Student: The binder covers a patch of strands, loops and one helix on a glycosyltransferase family 2 protein from the Bacillus subtilis group. It is an antibody Fv.

The target sequence, possibly a single domain, is: MVKITAAVPTYNSEHFISRCLDSLVQQTMPNNEYEIICVDDCSQDGTVSILKKYSEQYSNITVIEREKNSGGPGEPRNQAIRAANGEYIFLLIPMIM

The starting design is: VH: EVQLVESGGGLIQPGGSLRLSCAASGLTLSDNRMHWVRQAPGKGLEWVSVLRARGSTYYADSVKGRFTISRNNSKNTLYLQMNSLRAEDTAIYYCARQDKRVLDSWGQGTLVTVSS VL: DIQMTQSPSSVSASVGDRVTITCRASQGISSLLAWYQQKPGKAPQLLIYAASKLQSGVPPRFSGSGSGTDFTLTITSLQPEDFASYYCQQTLYLSTPTFGGGTKVEIK

Here is the predicted structure of the unmutated complex.
Amino acid sequence: MVKITAAVPTYNSEHFISRCLDSLVQQTMPNNEYEIICVDDCSQDGTVSILKKYSEQYSNITVIEREKNSGGPGEPRNQAIRAANGEYIFLLIPMIM
Amino acid sequence: EVQLVESGGGLIQPGGSLRLSCAASGLTLSDNRMHWVRQAPGKGLEWVSVLRARGSTYYADSVKGRFTISRNNSKNTLYLQMNSLRAEDTAIYYCARQDKRVLDSWGQGTLVTVSS
Amino acid sequence: DIQMTQSPSSVSASVGDRVTITCRASQGISSLLAWYQQKPGKAPQLLIYAASKLQSGVPPRFSGSGSGTDFTLTITSLQPEDFASYYCQQTLYLSTPTFGGGTKVEIK
Repeated sequence: MVKITAAVPTYNSEHFISRCLDSLVQQTMPNNEYEIICVDDCSQDGTVSILKKYSEQYSNITVIEREKNSGGPGEPRNQAIRAANGEYIFLLIPMIM
Repeated sequence: EVQLVESGGGLIQPGGSLRLSCAASGLTLSDNRMHWVRQAPGKGLEWVSVLRARGSTYYADSVKGRFTISRNNSKNTLYLQMNSLRAEDTAIYYCARQDKRVLDSWGQGTLVTVSS
Repeated sequence: DIQMTQSPSSVSASVGDRVTITCRASQGISSLLAWYQQKPGKAPQLLIYAASKLQSGVPPRFSGSGSGTDFTLTITSLQPEDFASYYCQQTLYLSTPTFGGGTKVEIK
């Protein structure tokens, strides 16, 4: 029943990612109708630790840890699209929103 | 409670066609991602096909072009149309419901035997 | 497509034994792996998702571990009802969610 995938590429985003994820999990859409796919591009800061904490708390959050940094958001985004279960994909940039 | 009941298996000659059915209750097929998975006698599981809620379909390379997954929403029934059947298609065919990223509900399967 | 390789193909064990089954992916799948149990004559049942998370109702003697390409299912004290076949499945790309070849756990 996942209608929408929110695709969230991350890299060294420890200062921003909690705010981004909080806004996504506080949506009025039922949690079984959307998913959040975070693709981490081999962060070196606390980003992955934060992502894992969210995925333990929210069953509709999936974390994909890339083995190598790709040098930009394009490859993490493309992987999230391929992994998406949603019929519609909503692409996010993990920046100050 | 989700229940999935496969039917339509049987004995068929190579080159023949067969349509499998999977009657669903406790879920609405048009809201769910549904899979066919097969298992040759004494062998492992082989993923065959998926039908997504909005109708997109994907197939394993071994069946692409010969098998078609579809549904009838008013009957809440999933189908697998199998054409140009081969001996290696002999298997128990399961339908399964995807929940999140896993196949959480399975039918008991229907046996297809392709033999001369 | 991502190929999944399981080993061993079979294992003979006694009640109370520790059993370890491995699964290797042909490319990185992060922690996106499921384990299924299939008892003789029955349909498969979900056991573990996300590599290490137990499905509701699964006994705690089952555990899963690993990420990337190498994954392990462990049964810490084999019970009579655990004699079954076990399959891994990559769940990263669900338009081609391939299975491992399976491991049959048999009574010694």

Tutor: All structures and outcomes here come from computation, not measurement. HC and LC mark the binder's heavy and light chains, unprefixed residues belong to the target, and numbering is sequential along each chain. Each step mutates the baseline, the best design so far.

Student: What does HC R52F/K100G do? HC R52 bonds to the G86 backbone and forms a salt bridge with E87, while the HC K100 backbone bonds to N85.

Tutor: The pair is predicted to diminish binding. Glycine keeps the backbone hydrogen bond, but phenylalanine only grazes E87, so losing arginine's polar contacts is the likelier cause.

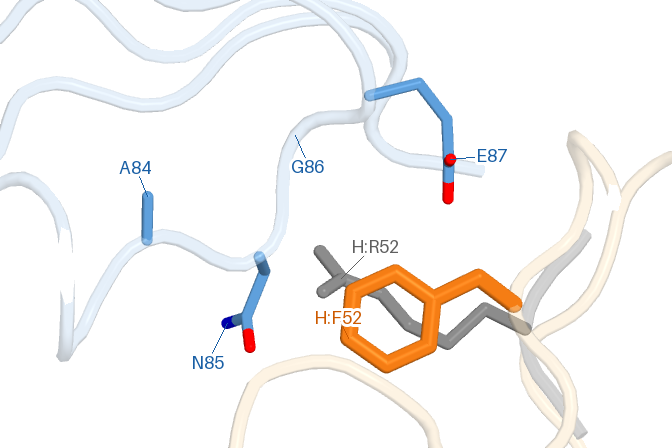
HC R52F near A84, N85, G86 and E87, with the old side chain gray, the new one orange and target residues blue. Here and below, any dashes link polar atoms that lie close in one sampled model; only those that persist from model to model count as bonds in the text.

Student: And HC A53R/R101N? HC A53 brushes E87, and HC R101 pairs with E35 and bonds to the A83 backbone.

Tutor: Predicted binding diminishes sharply. No reliable pose emerges, so I can only suspect that the short, neutral asparagine fails to replace the salt bridge.

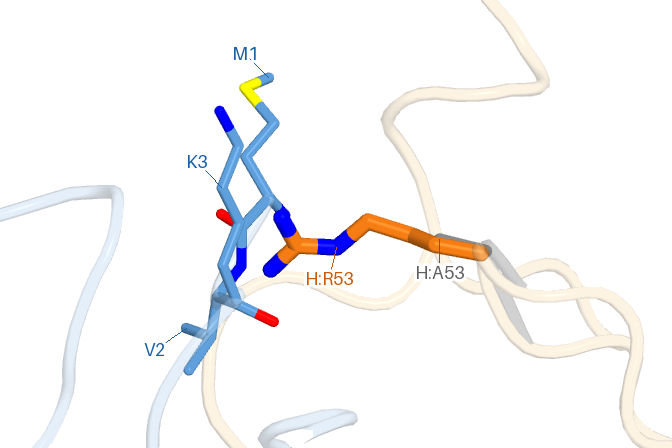
HC A53R, laid onto the earlier pose, near M1, V2 and K3.

Student: What about LC S95D, where the serine has no lasting target contact?

Tutor: It is predicted to boost binding and joins the baseline. Aspartate has no lasting contact either, and LC S30 stops resting against I64, so the contacts don't explain the gain.

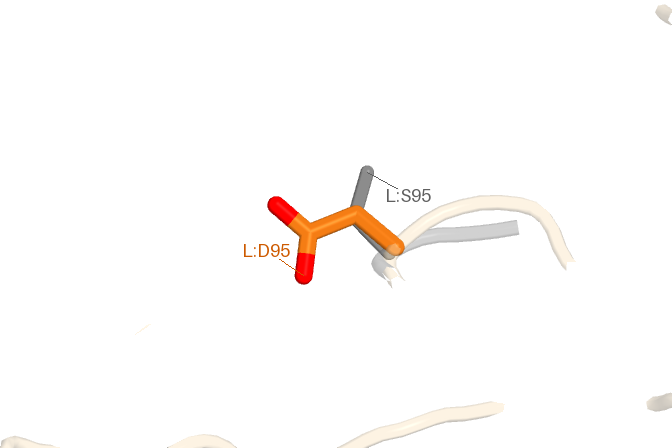
LC S95D, with no target residue close enough to draw.

Student: LC S30 bonds to the E65 backbone, and LC L32 lies against T62 and I64. How does LC S30R/L32I fare?

Tutor: It is predicted to diminish binding greatly. The pose shifts, arginine bonds to S55 and the V63 backbone, and isoleucine merely skims T62. Either mutation could spoil the fit against this strand.

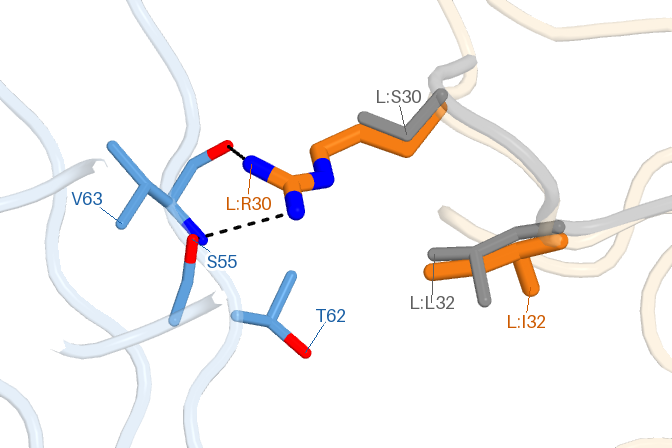
LC S30R/L32I near S55, T62 and V63, with the old binder laid onto the new pose.

Student: What about HC R33H/R52T/R101L? In this baseline, HC R33 and HC R52 bond to the A84 backbone, HC R33 also touches N85, and HC R101 holds E35 and A83.

Tutor: Binding is expected to diminish steeply, and the binder cannot be placed with confidence. Removing three positive charges near E35 and E87 probably hurts, though their shares can't be separated.

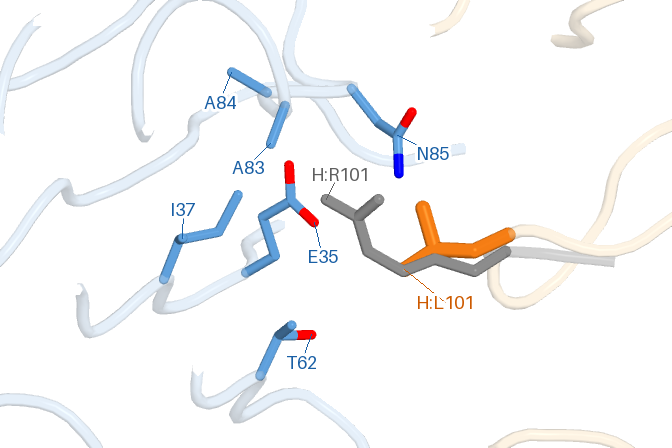
HC R101L, laid onto the earlier pose, near E35, I37, T62 and A83 to N85.

Student: And HC D31V with LC G28D/L32I? HC D31 grazes M1, LC G28 grazes E67, and LC L32 covers T62 and I64.

Tutor: Together they are predicted to diminish binding markedly. Valine still grazes M1 and aspartate bonds to the E65 backbone, but isoleucine misses I64. That may contribute, as may the loss of HC hydrogen bonds to A84 and Y88, despite new bonds elsewhere.

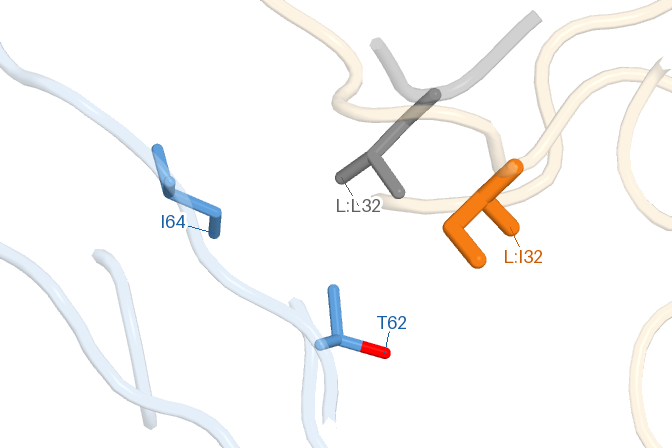
LC L32I beside T62 and I64.

Student: LC L94 only just reaches N85. What happens with LC L94V?

Tutor: Predicted binding is essentially unchanged, so the baseline stays. Valine lightly brushes A83, A84 and N85, apparently trading one marginal fit for another.

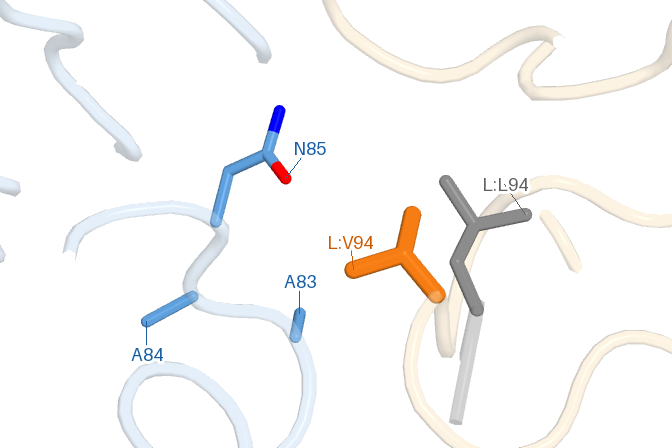
LC L94V beside A83, A84 and N85.

Student: And LC S30T/L92I/L94V? The old residues respectively bond to the E65 backbone, rest on I64 and graze N85.

Tutor: This combination is predicted to boost binding and becomes the baseline. Threonine keeps the bond and also presses against E65, isoleucine stays on I64, and valine settles against N85. These beta-branched side chains may fit more snugly, but none can be credited individually.

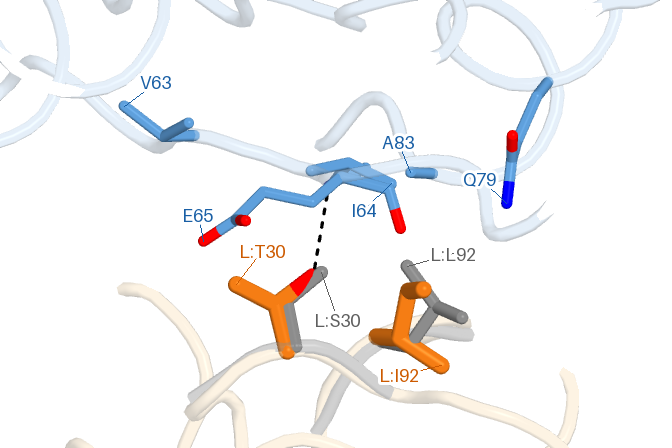
LC S30T/L92I near V63, I64, E65, Q79 and A83.

Student: HC R33 now leans on N85 and bonds to the A84 and N85 backbones. What does HC R33T do?

Tutor: The mutation is predicted to diminish binding. Threonine makes no stable contact, probably being too short to reach the loop, and new contacts from HC R52 to N85 don't appear to compensate.

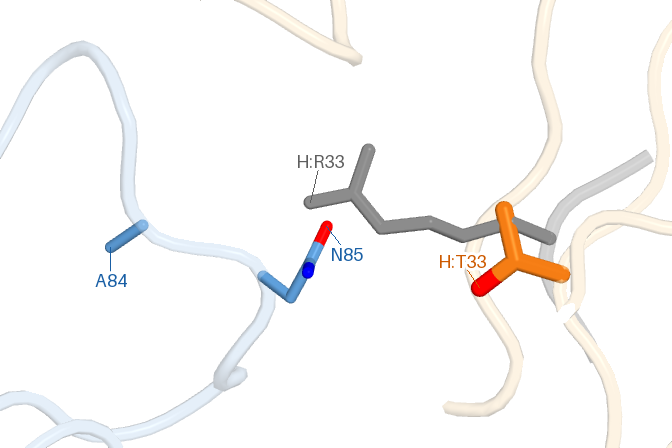
HC R33T near A84 and N85.

Student: How about HC Q98R/V102I? HC Q98 bonds to N85, while HC V102 has no persistent contact.

Tutor: A boost in binding is predicted, and both mutations carry forward. Arginine keeps the N85 bond, and isoleucine stays off the target. The benefit may be indirect: HC R33 gives up its A84 bond and N85 packing to touch M1, bond to the V2 backbone and pair with E87.

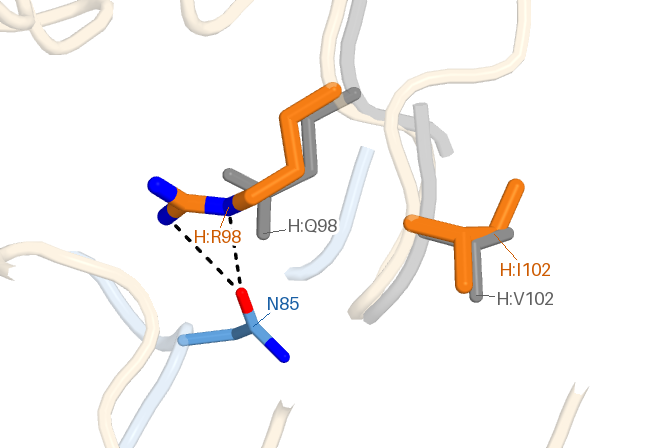
HC Q98R/V102I near N85.

Student: With HC R98 bonded to N85 and LC I92 against I64, what follows from HC R98L with LC I92V?

Tutor: Modelled binding diminishes greatly. Leucine's side chain cannot hydrogen-bond and only skims N85, while the smaller valine scarcely reaches I64 and A83. Both losses plausibly matter, and HC R33 and HC R52 shed contacts too, although the LC gains some with R82.

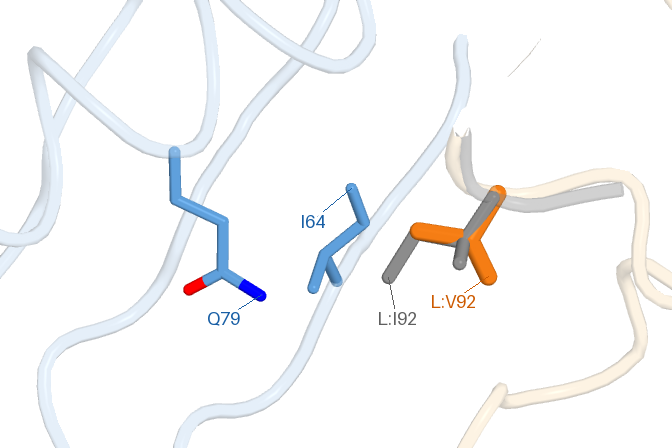
LC I92V near I64 and Q79.

Student: What about LC T30Y? The threonine sits against E65 and bonds to its backbone.

Tutor: That alone is predicted to diminish binding severely. Tyrosine loses the bond and just brushes S55, V63 and E65. Its ring likely carries the hydroxyl too far out for the bond that serine and threonine make.

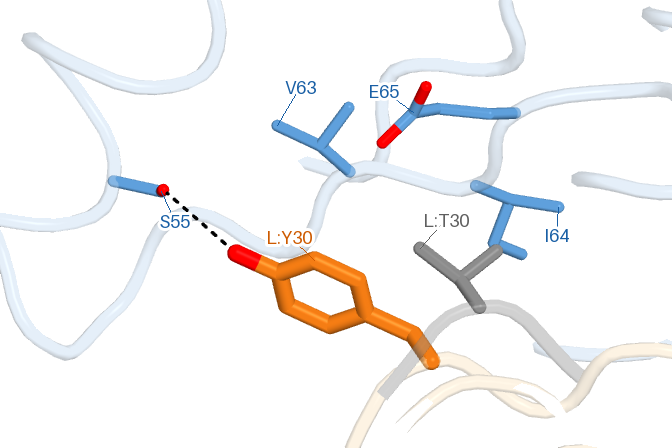
LC T30Y near S55, V63, I64 and E65.

Student: And HC R98V with LC L32M/Y93F? HC R98 bonds to N85, LC L32 covers T62 and I64, and LC Y93 lies along Q79, R82 and A83, bonding to Q79.

Tutor: The prediction is much diminished binding, with a shifted pose. Valine leaves N85, and methionine keeps only T62. Phenylalanine stays on the helix and adds I64, but lacks the hydroxyl that bonds to Q79. Any of these losses could contribute.

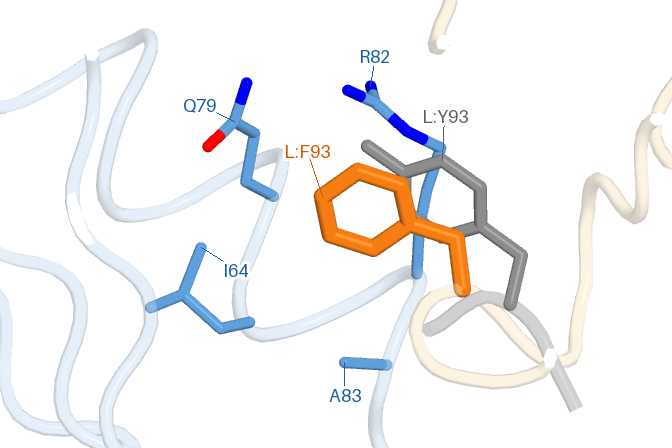
LC Y93F among I64, Q79, R82 and A83.

Student: What does HC R52Y with LC G28L do? HC R52 now bonds to the backbone from A84 to G86, touches N85 and pairs with E87. LC G28 grazes E67.

Tutor: This step is predicted to diminish binding substantially. Tyrosine rests on E87 and leucine on E67, while LC T30 loses E65. Packing seems a poor substitute for arginine's charge and multiple hydrogen-bond donors, though the LC mutation may share the blame.

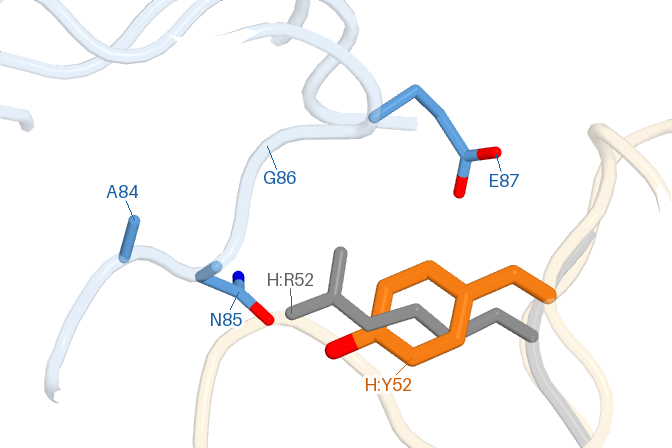
HC R52Y near A84, N85, G86 and E87.

Student: And HC R101T with LC Y93R? The old arginine holds E35 and the A83 backbone, and the tyrosine holds Q79, R82 and A83.

Tutor: Computed binding diminishes heavily, leaving no dependable pose to inspect. Presumably the binder suffers from giving up the salt bridge, the ring on the helix, or both.

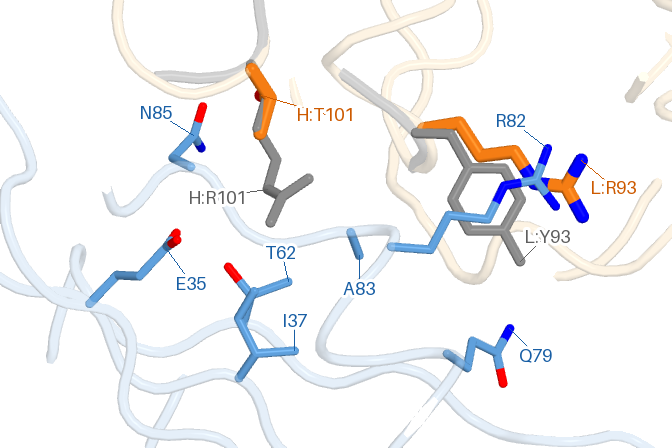
LC Y93R and HC R101T, laid onto the earlier pose, near E35, Q79, R82 and A83.

Student: What happens with LC L32Y, replacing the leucine on T62 and I64?

Tutor: It is predicted to diminish binding. Tyrosine keeps both contacts and adds packing and a backbone bond at V63, but the salt bridges from HC R33 to E87 and HC R101 to E35 disappear. The larger ring may gain locally at the HC's expense.

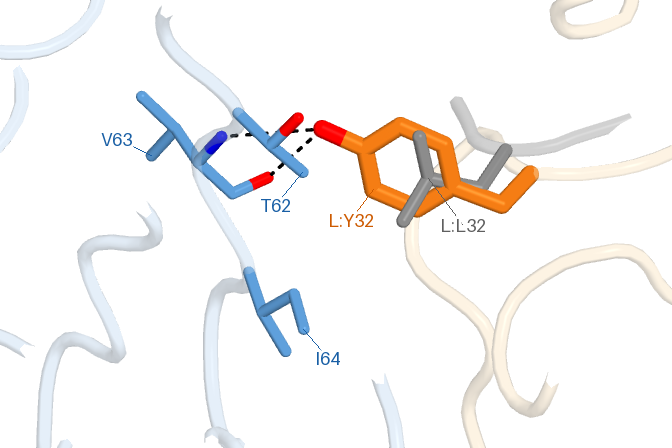
LC L32Y beside T62, V63 and I64.

Student: Which design comes out best overall?

Tutor: The one carrying HC Q98R/V102I and LC S30T/L92I/L94V/S95D. Together these are predicted to boost binding greatly over the start, with a confidently modelled interface.

Its sequence is: VH: EVQLVESGGGLIQPGGSLRLSCAASGLTLSDNRMHWVRQAPGKGLEWVSVLRARGSTYYADSVKGRFTISRNNSKNTLYLQMNSLRAEDTAIYYCARRDKRILDSWGQGTLVTVSS VL: DIQMTQSPSSVSASVGDRVTITCRASQGITSLLAWYQQKPGKAPQLLIYAASKLQSGVPPRFSGSGSGTDFTLTITSLQPEDFASYYCQQTIYVDTPTFGGGTKVEIK

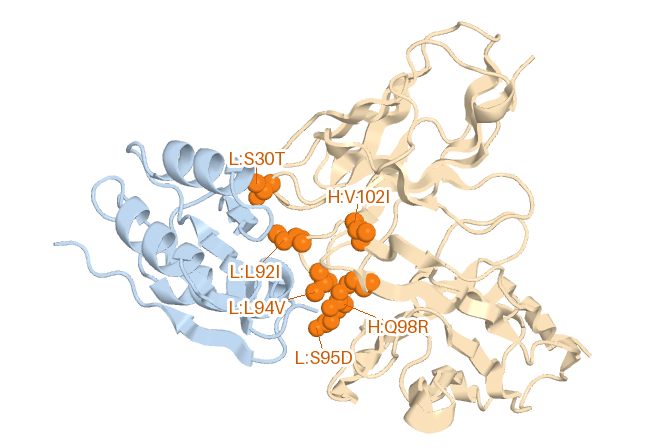
The whole final complex, with the target pale blue, the binder pale orange and side chains that differ from the start as orange spheres.

Student: So what does this target want from a binder?

Tutor: The predictions favor long, positive hydrogen-bond donors facing its acidic side chains and exposed loop backbone. HC R33 and HC R52 serve the loop from A84 to E87, HC R98 bonds to N85, and HC R101 holds E35 and A83.

On the LC they favor a close fit: a small hydroxyl residue at LC 30 for the E65 backbone, leucine at LC 32 and isoleucine or leucine at LC 92 around I64, tyrosine at LC 93 on the helix, and a small hydrophobic residue at LC 94 beside N85. Several of these preferences rest on combined mutations, so they are tentative.

They disfavor replacing those arginines with shorter or aromatic residues, putting bulk at LC 30, and reshaping LC 32, even when that adds local contacts.